Refining a nanobody against the Veg protein

A phenylalanine on a strand near the end of the Veg protein, from Bacillota, lies in the middle of the site this nanobody covers, with neighbouring strands on one side and helices on the other. Every structure and binding effect described here was computed, not measured.

Target sequence: MTIEKIKNNIDSKKGNNVKVIYNGSRNKKEEYEGIIKEVYNYIFIIKTDGNEVKSFSYRDVLTNTIELFFDKV

Starting nanobody: QVQLQESGGGLVQAGGSLRLSCAASGRTSSTKAMGWFRQAPGKEREFVATIMLSSGNTYYTDSVKGRFTISRDNAKNTVYLQMNSLKPDDTAVYYCAADNDVIVDTYRGDGWDYWGQGTQVTVSS

Numbering runs sequentially along each chain, without an antibody scheme. Substitutions always belong to the binder, and each variant was made from, and compared with, the best design so far.

At the start, binder CDR3 residues Val104 and Thr106 paired backbones with the target strand running from Leu68 to Phe70. The target's Phe69 touched both, along with Thr50, Met52 and Tyr59 of CDR2.

Val102→Pro, in CDR3, produced no net change in predicted binding and was set aside. Proline lay against the target's Ile6 and Val61 as valine had, suggesting that either small nonpolar side chain fitted there.

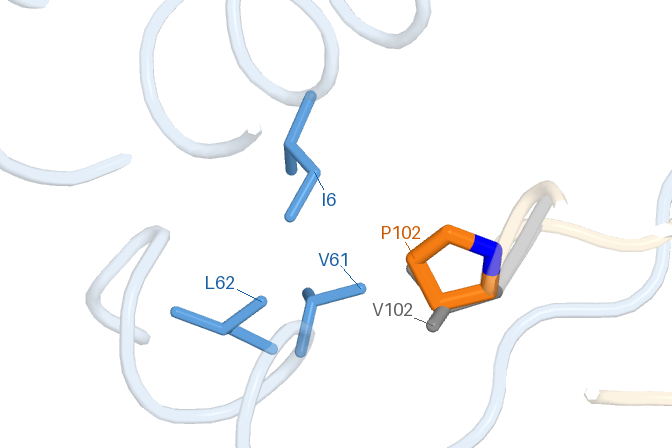
Val102→Pro beside target Ile6, Val61 and Leu62, with the old side chain gray, the new one orange and target residues blue. Dashes in these pictures mark polar contacts in a single prediction; some don't hold up in repeat predictions, and the text doesn't count them.

Ser54→Thr/Asp101→Glu/Ile103→Leu was probably neutral for modelled binding and was not kept. Position 54 in CDR2 stayed peripheral. In CDR3, Glu101 only grazed the target, while Leu103 retained the target's Asn9, Ile10 and Phe70 but lost Ile6 and Val61. A new backbone hydrogen bond from binder Ser55 to target Lys29 may have compensated.

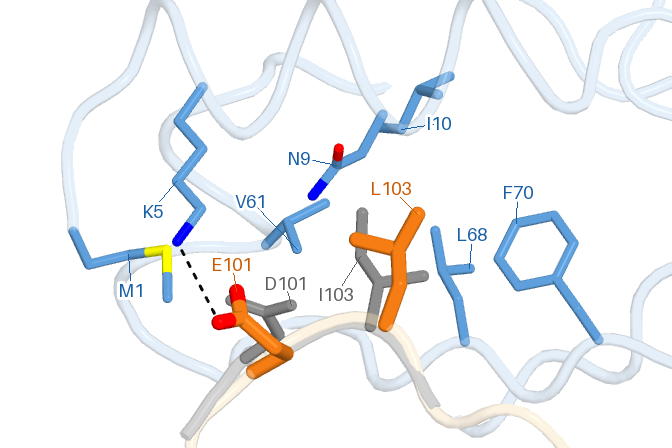
Ile103→Leu and Asp101→Glu near target Met1, Lys5, Asn9, Ile10, Val61 and Phe70.

The Met52→Arg/Asn57→Thr variant had lower predicted affinity and was dropped. In CDR2, Met52 had rested on the target's Glu67 and Phe69, and Asn57 had hydrogen-bonded to its Asn23, Lys29 and Glu67. The variant could not be placed reliably. The shorter threonine may have fallen short of those partners, though arginine could also have been responsible.

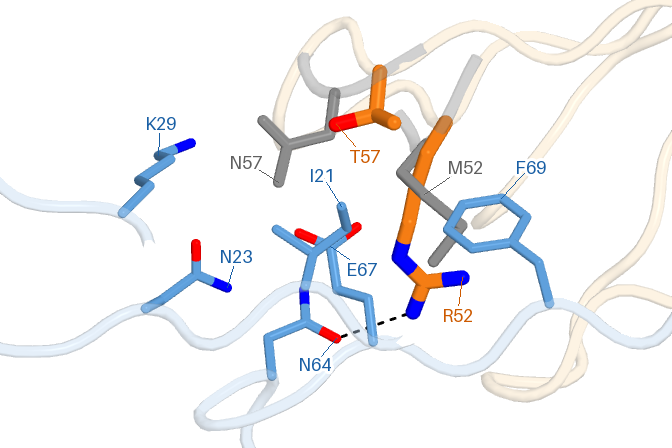
Asn57→Thr and Met52→Arg near target Asn23, Lys29, Glu67 and Phe69.

Thr58→Trp/Tyr107→Leu likely bound more loosely in the model and was discarded. Thr58 in CDR2 had only brushed the target's Ile21, whereas Tyr107 in CDR3 had covered its Asp71 and Lys72. With the new binding position uncertain, either added bulk or the missing tyrosine ring could explain the loss.

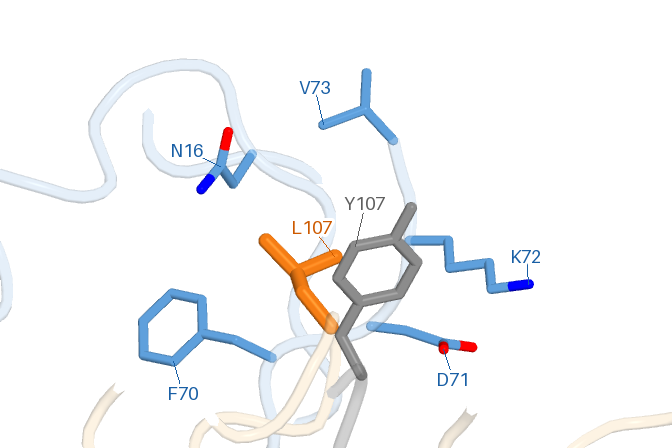
Tyr107→Leu near target Asn16, Phe70, Asp71 and Lys72.

Ile103→Leu/Val104→Leu was expected to weaken binding greatly and was rejected. No dependable arrangement emerged. Ile103 had nestled among the target's Ile6, Ile10, Val61 and Phe70, and Val104 had paired with its strand. Leu103 had been tolerated earlier, so suspicion fell on Leu104 or the combination: leucine lacks the branching near the backbone that suits valine and isoleucine to strands.

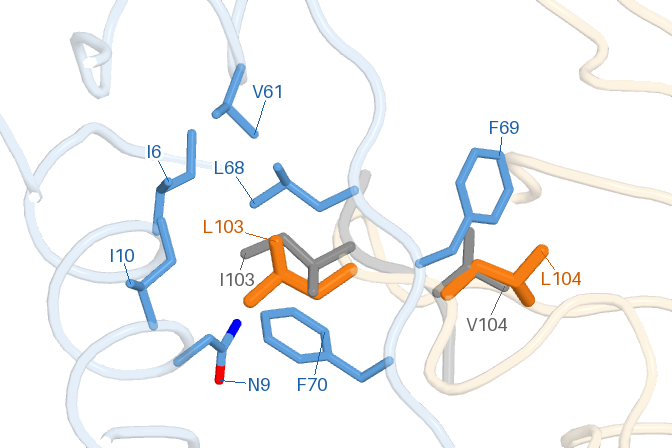
Ile103→Leu and Val104→Leu near target Ile6, Val61, Leu68, Phe69 and Phe70.

Following Ser55→Asp in CDR2, the binder was predicted to bind far more weakly, so serine stayed. It had hydrogen-bonded to the target's Glu67. The variant's placement was uncertain, but a carboxylate beside that glutamate would plausibly replace attraction with repulsion.

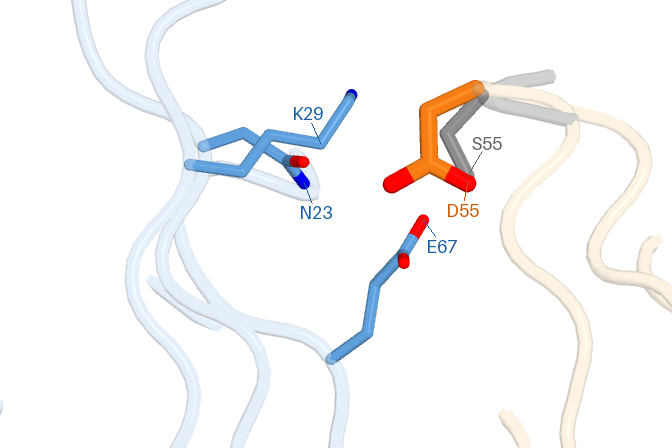
Ser55→Asp, laid onto the earlier design's pose, near target Asn23, Lys29 and Glu67.

Val104→Lys/Asp105→Glu/Thr106→Ser produced a large loss in predicted binding and was abandoned. Asp105 had scarcely met the target, but its CDR3 neighbours had held the backbone pairing and leaned on target Phe69. No trustworthy complex resulted, perhaps because both strand-favoring side chains disappeared together.

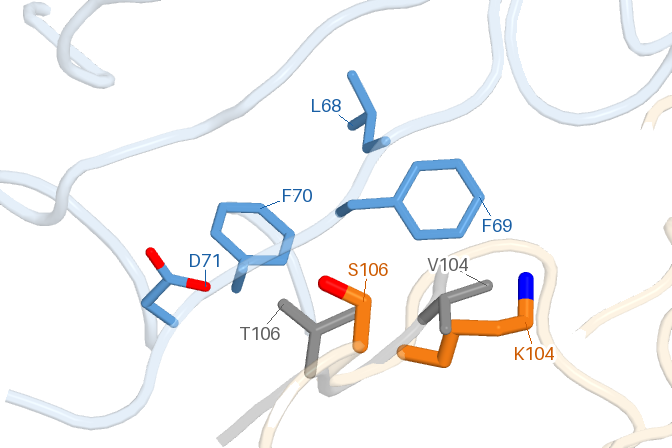
Val104→Lys and Thr106→Ser along target Leu68, Phe69, Phe70 and Asp71.

Asn57→Phe probably gave a worse binder, by prediction, and was not retained. Its position on the target was unresolved. A phenyl ring cannot reproduce the amide's hydrogen bonds to target Asn23, Lys29 and Glu67, and this lone substitution suggested that those bonds, or the amide's compact size, mattered.

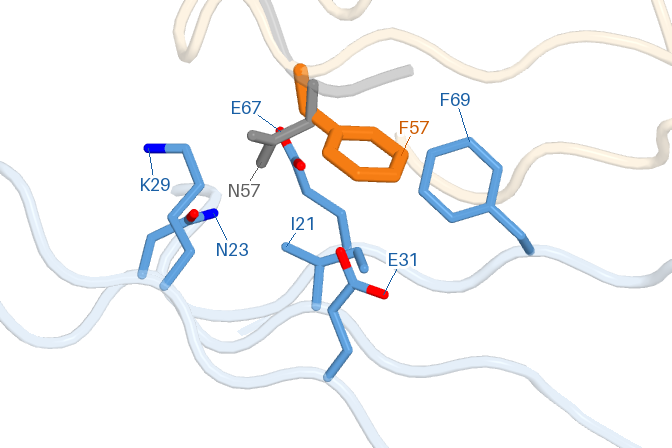
Asn57→Phe near target Ile21, Asn23, Lys29 and Glu67.

The Ser54→Arg/Val102→Pro variant had higher predicted affinity and became the best design so far. Pro102 added the target's Met1 to Ile6 and Val61, while Arg54 merely skimmed its Asn64. Proline alone had been neutral, which pointed to arginine or the pairing, but the contacts offered little explanation.

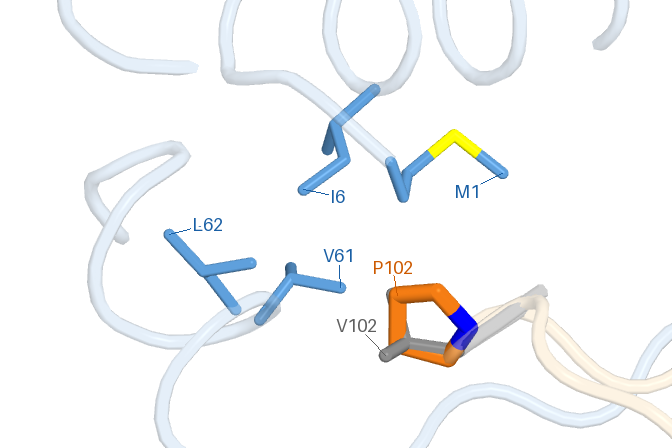
Val102→Pro near target Met1, Ile6, Val61 and Leu62.

Ser55→Tyr likely bound much more tightly in the model and was carried forward. It exchanged serine's hydrogen bond to target Glu67 for packing against Asn23 and Asn64. Binder Pro102 also gained a backbone hydrogen bond with target Leu68, although binder Asp101 lost a bond to Asn9. The broad, uncharged ring apparently filled space without the repulsion suspected for aspartate.

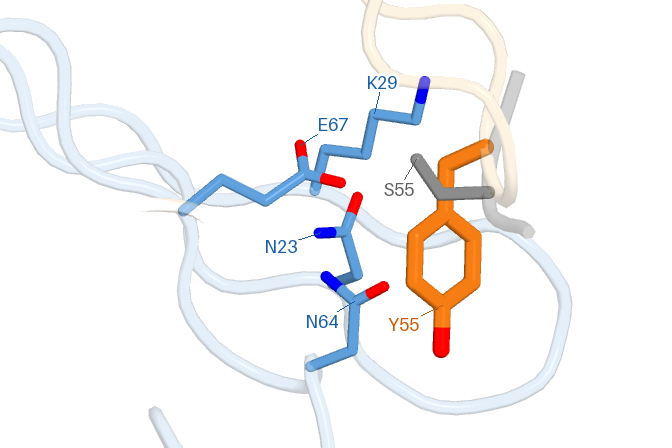
Ser55→Tyr among target Asn23, Lys29, Asn64 and Glu67.

Thr50→Ala/Arg108→Gly/Gly111→Phe was expected to improve binding and was adopted. Ala50 gave up the target's Phe69, and CDR3 position 108 had no lasting contact before or after. Phe111, also in CDR3, newly reached the target helix, lying on Asn8 and Asn9 with a backbone hydrogen bond to Lys5. Binder Asp99 and Asp101 formed salt bridges with that lysine. Wider helix coverage may have outweighed lost CDR2 packing, though no substitution was isolated.

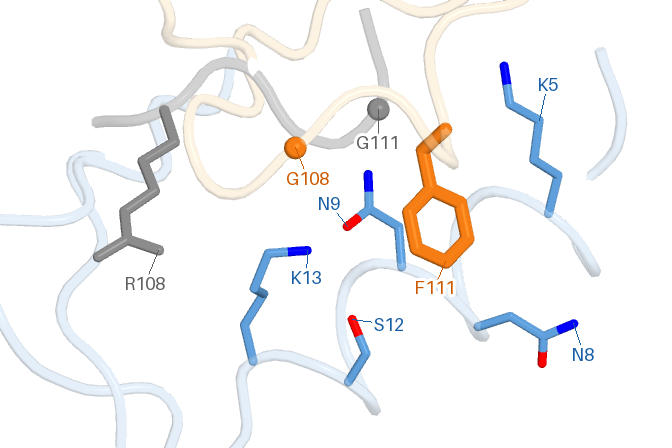
Gly111→Phe and Arg108→Gly near target Lys5, Asn8, Asn9, Ser12 and Lys13.

Following Tyr107→Arg, the binder was predicted to bind about as strongly as before, and tyrosine stayed. It had touched the target's Lys13, Asn16 and Phe70 through Lys72. Arginine kept Lys72 but brought positive charge near Lys13. Gains elsewhere, including a hydrogen bond from binder Arg54 to the target's Thr63 backbone, may have balanced this.

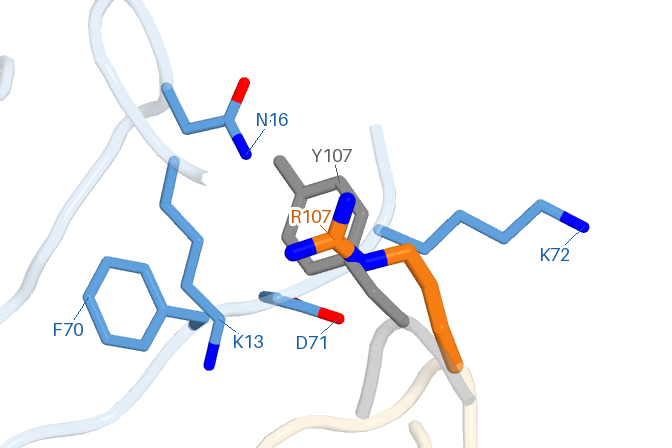
Tyr107→Arg near target Lys13, Asn16, Asp71 and Lys72.

Tyr59→Arg/Asn100→His/Asp113→Met produced a loss in predicted binding and was set aside. Arg59 gained a salt bridge with target Asp71 but left Ile21. In CDR3, His100 touched target Met1 as asparagine had, and Met113 reduced a salt bridge with Lys5 to simple packing. Binder Thr106 also lost its backbone pairing with Phe70. The new charge pair seemingly could not repay these losses.

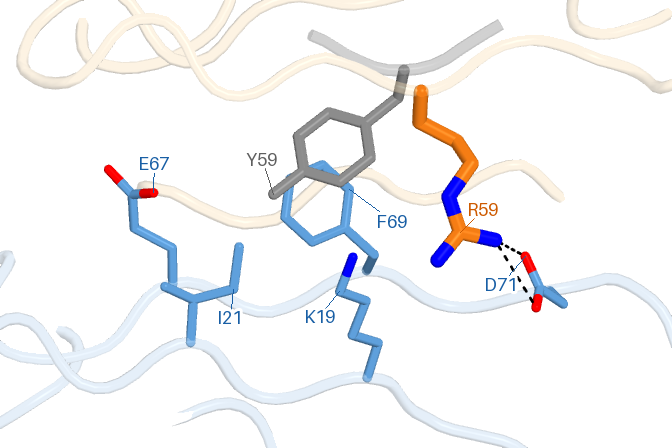
Tyr59→Arg near target Ile21, Glu67, Phe69 and Asp71.

Asp101→Lys/Pro102→Asn/Phe111→Tyr probably gave a better binder, by prediction, and became the best design so far. Lys101 surrendered the salt bridge to target Lys5 but lay along Lys5, Ile6 and Asn9. Asn102 kept the Leu68 pairing and hydrogen-bonded to the target backbone at Val61 and Leu62, which proline's side chain cannot do. Tyr111 traded the bond to Lys5 for bonds to Ser12 and Lys13. Framework residues Glu44 and Phe47 also reached target Lys72 and Phe69, respectively. The added polar contacts plausibly contributed together.

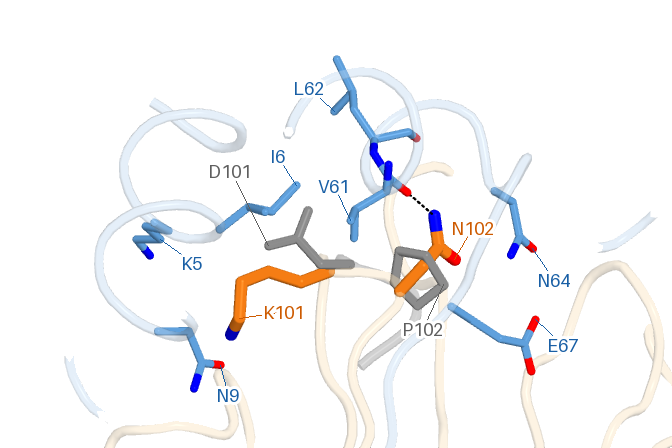
Pro102→Asn and Asp101→Lys near target Lys5, Ile6, Asn9, Val61 and Leu62.

The Tyr111→Leu variant had lower predicted affinity, so tyrosine remained. Leucine packed against the target's Asn9 and Lys13 but lost the hydrogen bonds to Ser12 and Lys13, suggesting that this polar helix face rewarded the hydroxyl-bearing ring.

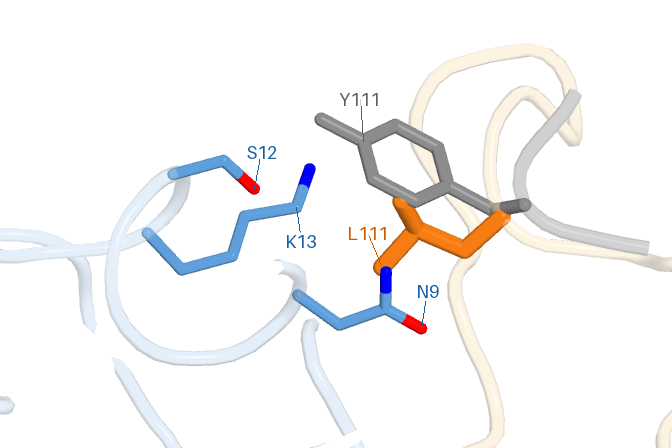
Tyr111→Leu beside target Asn9, Ser12 and Lys13.

Asn57→Val/Tyr59→Pro/Ile103→Leu likely bound far more loosely in the model and was rejected. No reliable placement was found. Asn57 and Tyr59 had both touched target Ile21 and hydrogen-bonded to Glu67, bonds that valine and proline side chains cannot supply. Proline may also have distorted CDR2, and Leu103 may have fitted the target's Ile6 and Val61 less well.

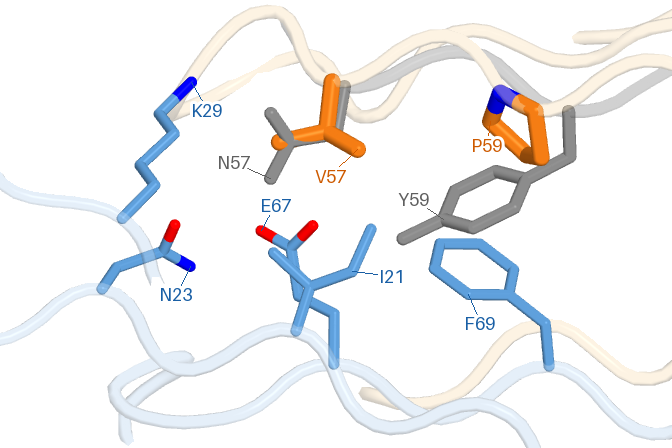
Asn57→Val and Tyr59→Pro near target Ile21, Asn23, Lys29, Glu67 and Phe69.

The overall best design carried Thr50→Ala/Ser54→Arg/Ser55→Tyr/Asp101→Lys/Val102→Asn/Arg108→Gly/Gly111→Tyr. It was predicted to bind far better than the starting nanobody, with a confidently modelled interface.

Final nanobody: QVQLQESGGGLVQAGGSLRLSCAASGRTSSTKAMGWFRQAPGKEREFVAAIMLRYGNTYYTDSVKGRFTISRDNAKNTVYLQMNSLKPDDTAVYYCAADNKNIVDTYGGDYWDYWGQGTQVTVSS

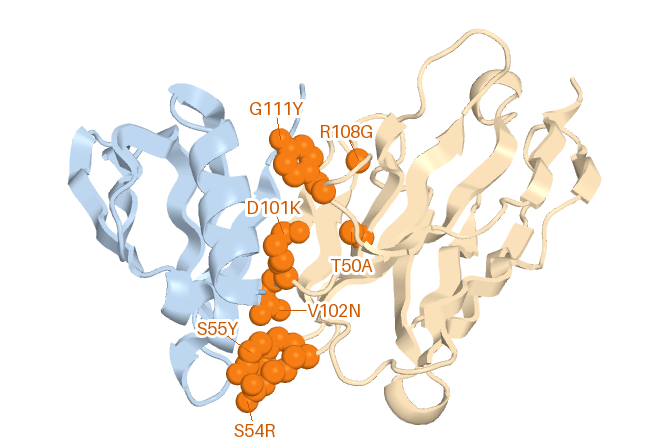
The whole final complex, with the target pale blue, the binder pale orange and side chains that differ from the start as orange spheres.

The predictions favor a binder whose CDR3 pairs with the target strand from Leu68 to Phe70. Branched Ile103, Val104 and Thr106 suited this stretch, with Asn102 reaching the target backbone nearby and Phe47 and Tyr59 helping to cover target Phe69. In CDR2, they favor an uncharged aromatic ring at 55 and the compact amide of Asn57 facing the target's Asn23 and Glu67. Against the helix, they favor Tyr111 for target Ser12 and Lys13, with Asp105 and Asp113 opposite Lys13 and Lys5. They disfavor aspartate at binder position 55, phenylalanine at 57 and leucine at 111. Every variant replacing Val104 or Tyr59 also fared worse, although those substitutions were never tested alone.